# Nanobody substitutions against a bacterial DUF2489 protein

The target is a bacterial DUF2489 domain-containing protein, and the sequence used here may be just one domain of it.

Target sequence: MKMRHKEYIEKQRKRAANVAIGMLDGSIHYLEGAIELSSLRFEVGLPEDDKDFLAFTGVASEVDHLPIGAPRQYWSQEALYRHEPEIQQSIRWAKKISLSECKSIVARFNA

Starting nanobody: EVQLVESGGGLVQPGGSLTLSCAASGFGVELFRTAWYRQAPGKKRELVAGISATGRIKYMDSVKGRFTISRDNAKNSVYLQMNSLRAEDTAVYYCATENPLLLGRRPSREEFDLWGQGTLVTVSS

Co-folded model of the target and the binder:
Amino acid sequence: MKMRHKEYIEKQRKRAANVAIGMLDGSIHYLEGAIELSSLRFEVGLPEDDKDFLAFTGVASEVDHLPIGAPRQYWSQEALYRHEPEIQQSIRWAKKISLSECKSIVARFNA
Amino acid sequence: EVQLVESGGGLVQPGGSLTLSCAASGFGVELFRTAWYRQAPGKKRELVAGISATGRIKYMDSVKGRFTISRDNAKNSVYLQMNSLRAEDTAVYYCATENPLLLGRRPSREEFDLWGQGTLVTVSS
């Protein structure tokens, strides 16, 4: 399967819009969504410096030390408990600096 | 198109002060970890101070209490205020960040990929 096939890019753009919608309405954990949008940056057929996706690259990098998503399964319950305040603080920070970019992705790819 | 440019280096007497500036272009400095490093002649480059996107700050032990890192998002810049300078602080000082264009392409082997040209600080009596 070719990574740059036009059909594949359109699928990845729809995925990005769906992830962003879920982040906005709360159906997707904001930091998990940010991590996914960061990796979708390479899949949506845009310049590497697209400002909307760069915002989520910054979020993903900042929270890479936290147990978010699948990595949580490798952490003890005590460690998860200790990190929960920082995770909640990071969600608030992430929304503050990226919510407009989240809305922009929806507008660009959900039409 | 992403770039860092340091300035503010110079010659200063022991006990003096300098402010170094790091201007970022092509990305928002508030989105990525940024740090100051220094390299004295014949020595390895070493971390001096760092600031994370959320504002967490760290310093090497020998500069704590003398140096202050800060960020001004409106000017898209990071600063290093250096007070009580000593001869041992003589070095080329570099600003570095995660390279926004390379981050997430593959497992990174380097913490910071984007570097400025360096600015020389000389502390001499």

The site is mostly helical and rich in acidic residues. In the starting design, CDR1 lies against target A55, T57, G58 and S61, while CDR2 meets target E62, E86 and W93. CDR3 stretches from target T57 and S61 to R41, F42 and the loop residues E48 and D49. Numbering is sequential along each chain and follows no antibody scheme.

All structures and outcomes here are computed predictions, not measurements, and real binding may differ. Each candidate is made from the best design so far, the incumbent, and compared with it.

## A53Q

Binder A53 in CDR2 rests against target E62 and W93, and its backbone hydrogen-bonds to E62. Glutamine here is predicted to be harmful. The candidate has no reliable pose, so the reason is uncertain, but a longer side chain may not fit so close to the target.

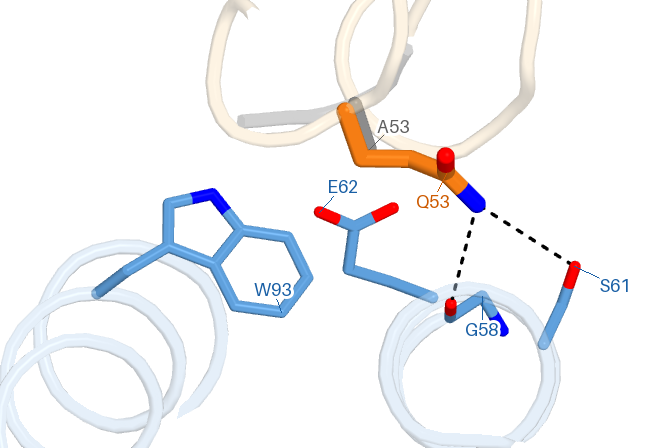
A53Q is shown with the old side chain in gray, the new one in orange, and target G58, S61, E62 and W93 in blue. Each close-up shows one of several predicted models, with close polar atoms joined by dashes; some don't hold up in repeat predictions, and the text doesn't count them.

## L31Q+R56N

Binder L31 in CDR1 lies against target A55, and R56 in CDR2 forms salt bridges with target E62 and E86. Together the substitutions are predicted to be very harmful, and no dependable complex emerges. Losing a nonpolar contact or a positive charge could each be responsible.

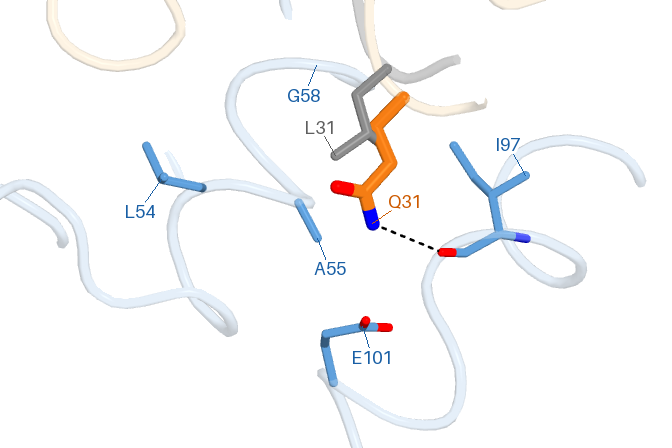
L31Q is shown with target L54, A55, G58, I97 and E101.

## R33S+R56K

This candidate replaces binder R33, which hydrogen-bonds to the backbone of target S61, and R56, the partner of target E62 and E86. It is predicted to be strongly harmful, with the nanobody's placement left uncertain. Lysine keeps its position's charge whereas serine loses both charge and reach, making R33S the likelier cause, although neither is isolated.

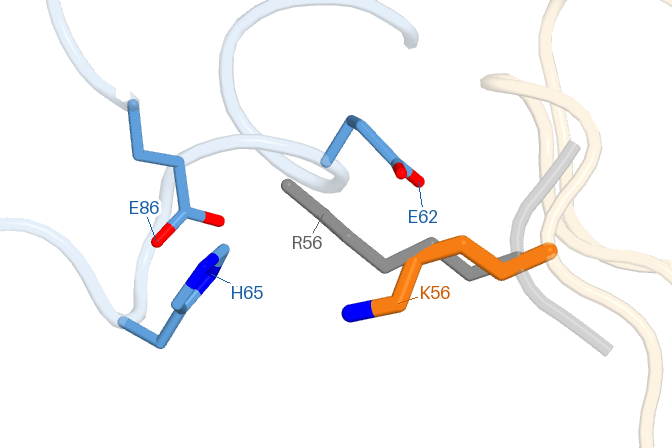
R56K appears beside target E62, H65 and E86.

## A53F+L103Q

Binder A53 sits against target E62 and W93. L103 in CDR3 covers target T57 and S61, with a backbone hydrogen bond to target R41. The prediction for this pair is severely harmful, and there is no trustworthy pose to inspect. Phenylalanine may crowd CDR2, while glutamine may cover the helix surface less well than leucine.

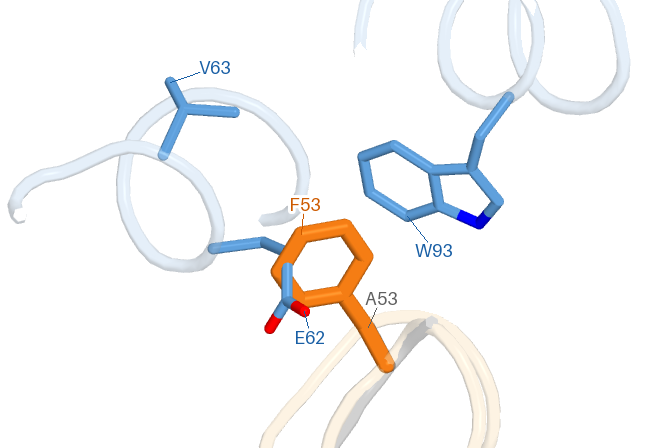
A53F is laid onto the incumbent's pose, near target E62, V63 and W93.

## L31H+L103N

Two binder leucines become polar: L31, next to target A55, and L103, over target T57 and S61. This is predicted to be very harmful. No clear binding arrangement results, and lost nonpolar packing at either position is a plausible cause.

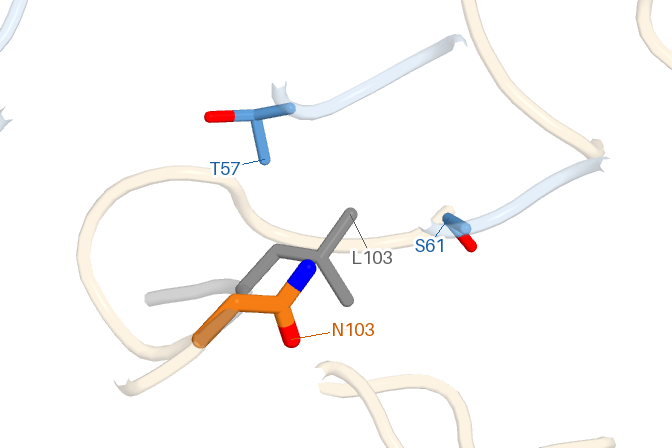
L103N is shown with target T57 and S61.

## S52N+G104M

Binder S52 in CDR2 hydrogen-bonds to target E62, while G104 in CDR3 only grazes target F42. Enlarging both is predicted to be harmful, and the pose is too uncertain to read. Asparagine may miss the serine's hydrogen-bond geometry, or the loop may need glycine's flexibility.

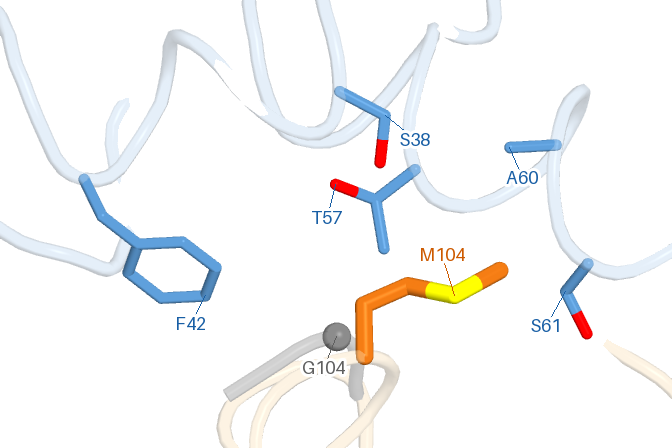
G104M is shown among target S38, F42, T57, A60 and S61.

## F112Y

Binder F112 in CDR3 makes no lasting contact with the target. Adding a hydroxyl to its ring is predicted to be helpful, and this candidate replaces the starting design as the incumbent.

Y112 also stays off the target, but binder P100 now rests against target L54. The tyrosine may act indirectly through the shape of CDR3, though the contacts do not show how.

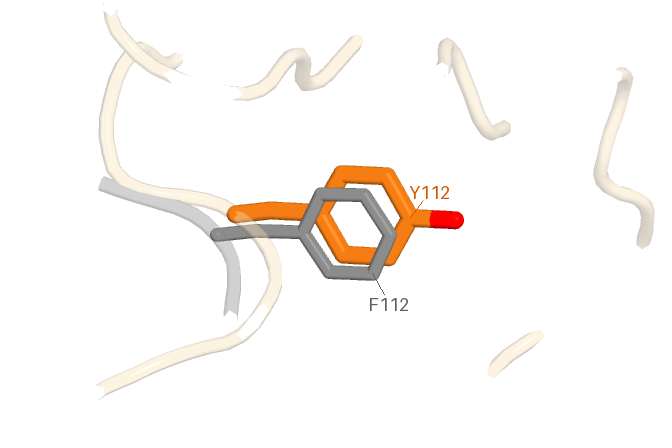
F112Y is shown with no target residue near enough to draw.

## R56K+D113R

In the incumbent, binder R56 forms a salt bridge with target E62, and D113 in CDR3 has no persistent target partner. The pair is predicted to be helpful and is carried forward with F112Y.

K56 pairs with target E86, while binder R33 gains a salt bridge to target E62 and a further hydrogen bond to S61. A close approach between the positive charges of binder R105 and target R41 disappears. R113 makes no stable contact, but the added positive charge may suit this acidic site from a distance. Neither substitution can be credited alone. Lysine is evidently tolerated at position 56 here, which adds to the suspicion of R33S in the earlier pair.

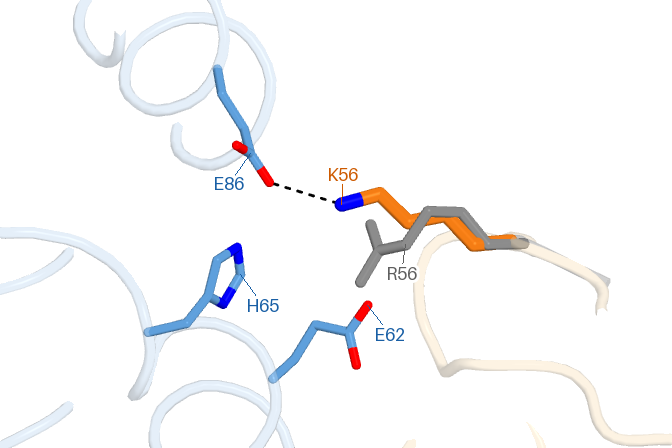
R56K is shown with target E62, H65 and E86.

## S52K

Lysine replaces binder S52, whose hydroxyl hydrogen-bonds to target E62. The predicted effect is harmful.

K52 only brushes that glutamate. Binder A53 loses its backbone hydrogen bonds to target E62 and W93, and binder R33 loses a hydrogen bond to target S61. A complementary charge seems insufficient when the side chain is long enough to disturb its neighbours.

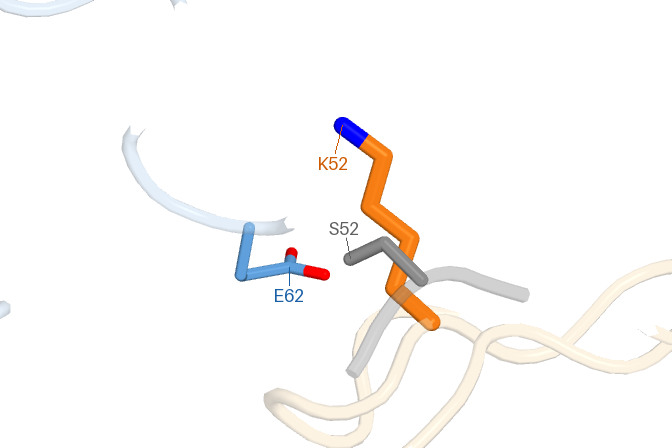
S52K appears next to target E62.

## P100Y+R105Q

In CDR3, binder P100 touches target L54 and hydrogen-bonds through its backbone to target R41. Binder R105 lies against target F42 and forms a salt bridge with E48. Changing both is predicted to be highly harmful.

Y100 keeps the proline's contacts and adds target D49, but Q105 disengages. Elsewhere, binder F32 reaches target L54 and binder R109 pairs with target D64, while binder A53 loses its backbone bond to target W93. The new contacts may fail to make up for the arginine, although losing proline's rigidity could also matter.

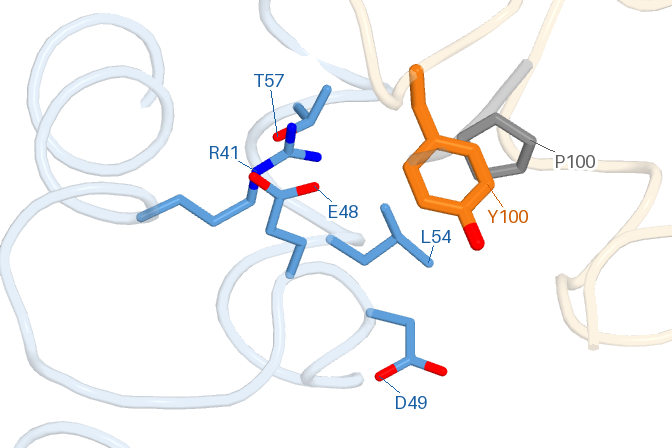
P100Y is shown with target R41, E48, D49, L54 and T57.

## L31Q+L102Y

Binder L31 now contacts target A55 and I97, whereas L102 in CDR3 has no regular partner on the target. These substitutions are predicted to be very harmful.

Q31 only skims target A55 and G58, and Y102 hardly reaches target R41. As in the earlier candidates with a polar residue at position 31, weaker nonpolar packing is a likely cause, but each of them also carries a second change.

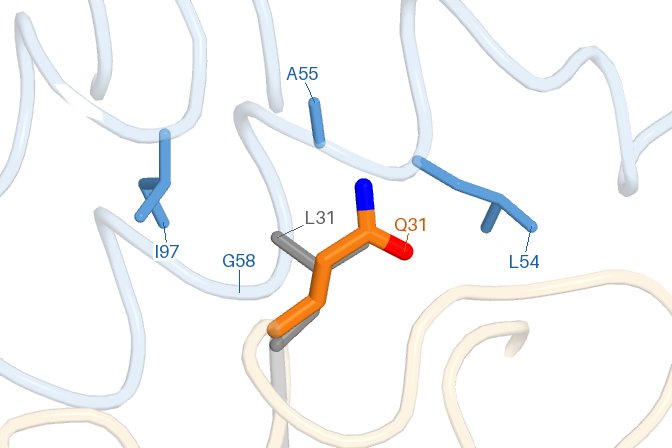
L31Q appears with target L54, A55, G58 and I97.

## E98Q

Binder E98 in CDR3 hydrogen-bonds to target S61. Swapping its carboxylate for an amide is predicted to be harmful. Q98 retains the hydrogen bond, so the contacts do not explain the outcome. A charged acceptor may simply be a better partner for the serine hydroxyl.

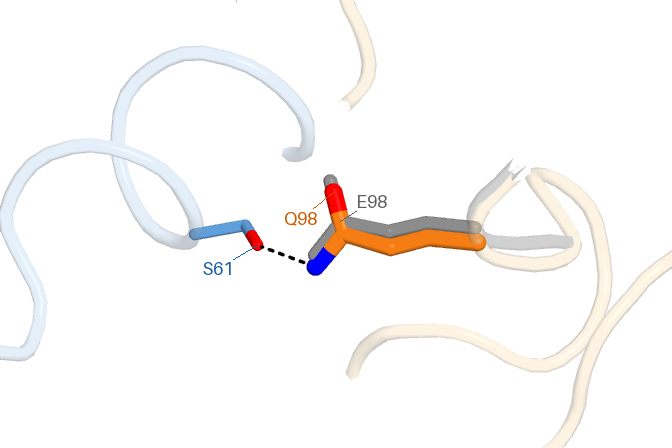
E98Q is shown beside target S61.

## E98D+R105S

This candidate shortens binder E98, the partner of target S61, and R105, which spans target F42 and E48. It comes out as harmful in the prediction. D98 keeps only a marginal contact with target S61, and S105 has no lasting contact at all. Both positions may depend on reach, though their effects cannot be separated here.

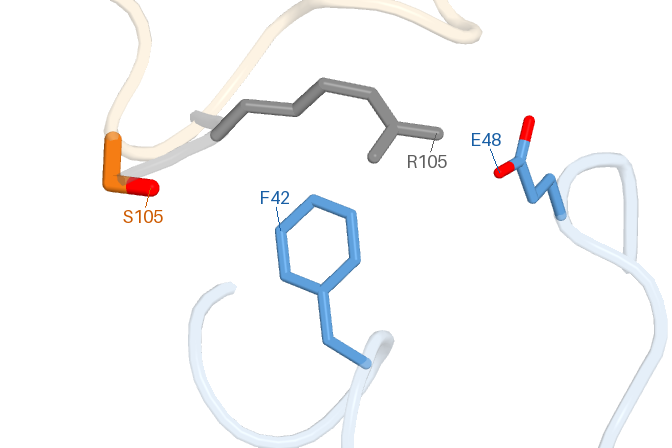
R105S is shown with target F42 and E48.

## L31F+T54I

Binder L31 lies against target A55 and I97. Binder T54 in CDR2 rests on target E62 and W93, hydrogen-bonding to E62 through both backbone and side chain. The combination is predicted to be helpful, and both substitutions join the incumbent.

F31 keeps the leucine's contacts and extends to target S98. I54 gives up the side-chain hydrogen bond but keeps the backbone bond and the packing. Binder F32 gains contact with target L54, although binder R105 again comes near the like charge of target R41. Fuller nonpolar coverage probably explains the gain, whether from one substitution or both.

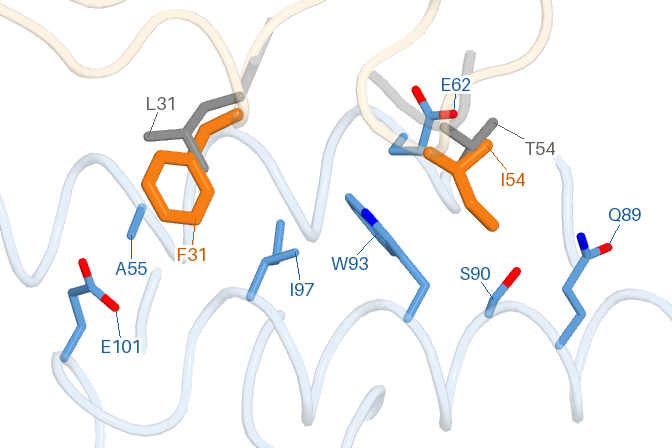
L31F+T54I is shown with target residues including A55, E62, W93 and I97.

## S52T+I54H

Binder S52 hydrogen-bonds to target E62, and binder I54 lies against target E62 and W93. Replacing them is predicted to be harmful.

T52 keeps its hydrogen bond, and H54 adds one to target E62 while retaining the packing. However, the salt bridge from binder K56 to target E86 is lost, as is the backbone bond from binder P100 to target R41. The larger residues may shift the nanobody enough to cost contacts elsewhere.

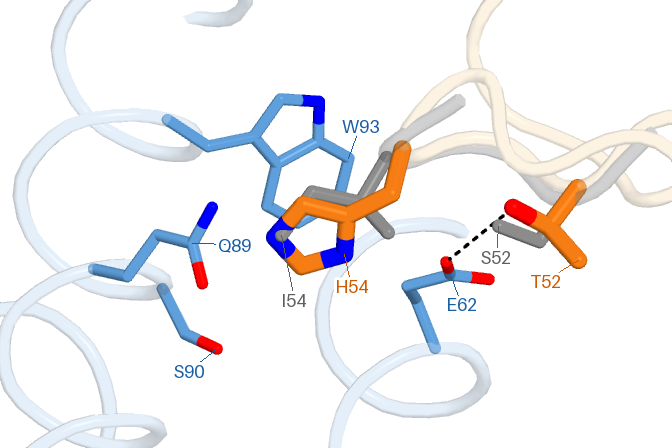
S52T+I54H is shown with target E62, Q89, S90 and W93.

## S52H

Histidine takes the place of binder S52 and its hydroxyl bond to target E62. This is predicted to be harmful. H52 scarcely meets the glutamate, and binder P100 loses its backbone bond to target R41. Together with S52K, this suggests that the position suits a small hydrogen-bond donor.

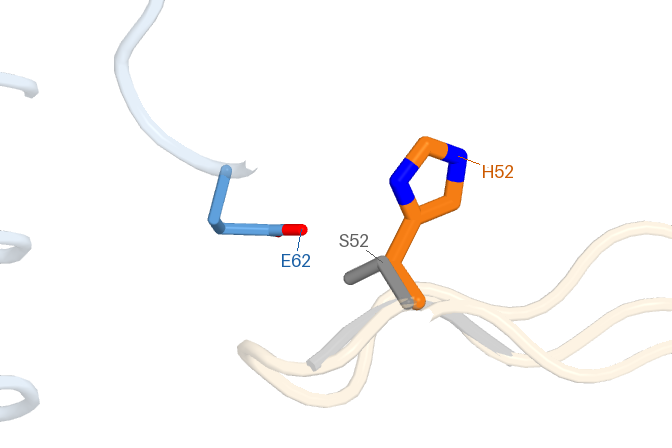
S52H appears beside target E62.

## F27I+F31Y

In CDR1, binder F27 lightly touches target L54, and F31 covers target A55, I97 and S98. The pair is predicted to be strongly harmful.

I27 has no stable target contact. Y31 still lies against target A55 and I97 and adds hydrogen bonds to the I97 backbone and target E101, but no longer packs against target S98. Binder L101 loses its backbone bond to target R41, and binder R105 moves away from that arginine. The tyrosine hydroxyl may displace the ring, or F27 may support the shape of CDR1; the contacts do not settle which.

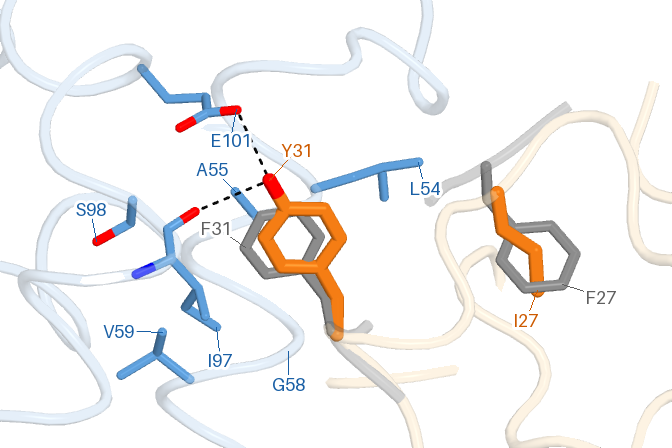
F27I+F31Y is shown with target residues including L54, A55, I97, S98 and E101.

## A53D

Binder A53 nestles against target E62 and W93, with backbone hydrogen bonds to both. Aspartate here is predicted to be severely harmful, and no credible pose is found. It probably combines crowding with repulsion from target E62, which would fit the milder effect of neutral glutamine in the starting design.

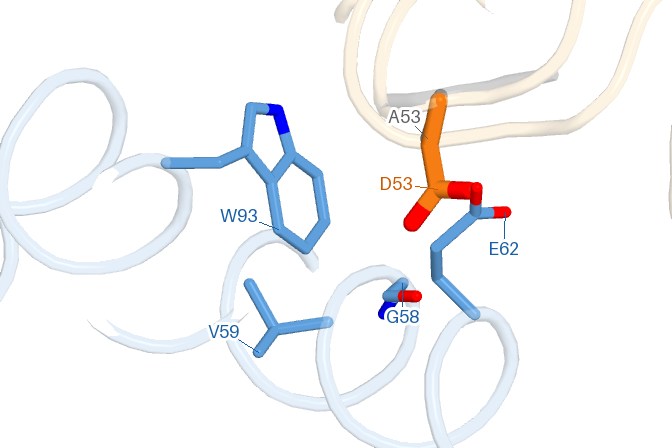
A53D is laid onto the incumbent's pose, near target G58, V59, E62 and W93.

## L31F+T54I+R56K+F112Y+D113R

The best design overall carries these five substitutions. Relative to the start, they are predicted to be very helpful together, and the interface is modelled with confidence.

Final nanobody: EVQLVESGGGLVQPGGSLTLSCAASGFGVEFFRTAWYRQAPGKKRELVAGISAIGKIKYMDSVKGRFTISRDNAKNSVYLQMNSLRAEDTAVYYCATENPLLLGRRPSREEYRLWGQGTLVTVSS

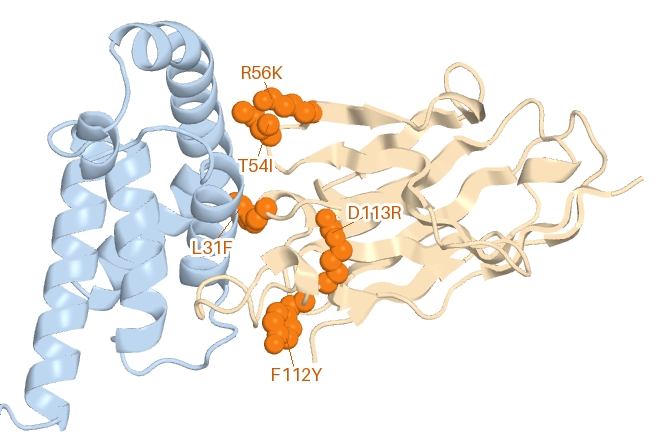
The whole final complex is shown with the target in pale blue, the binder in pale orange and the side chains that differ from the start as orange spheres.

## What this target wants from a binder

Around target E62 and W93, the predictions favor a close-fitting CDR2, with serine at binder position 52 and alanine at 53. Isoleucine is accepted at 54, where a side-chain hydrogen bond appears dispensable. Long, positively charged side chains flank this patch, with binder R33 meeting target S61 and E62, and binder K56 meeting target E86.

In CDR1, the favored designs keep nonpolar residues at binder positions 31 and 32. In the best one, both are phenylalanines and cover the surface around target L54, A55, G58 and I97.

In CDR3, the predictions favor glutamate at binder position 98, facing target S61. The best design also retains binder P100, L101 and L103, whose backbones hold target R41, and binder R105 across target F42 and E48. Tyrosine at binder position 112 is predicted to help without steady contact, and R113 may contribute too.

The changes to avoid are larger residues at binder positions 52 and 53, especially an acid at 53, and loss of the glutamate at 98. Evidence from paired substitutions also argues against polar residues at 31 or 103 and against removing R33 or R105. Added hydrogen bonds alone do not signal better predicted binding, since they can come with losses elsewhere in the interface.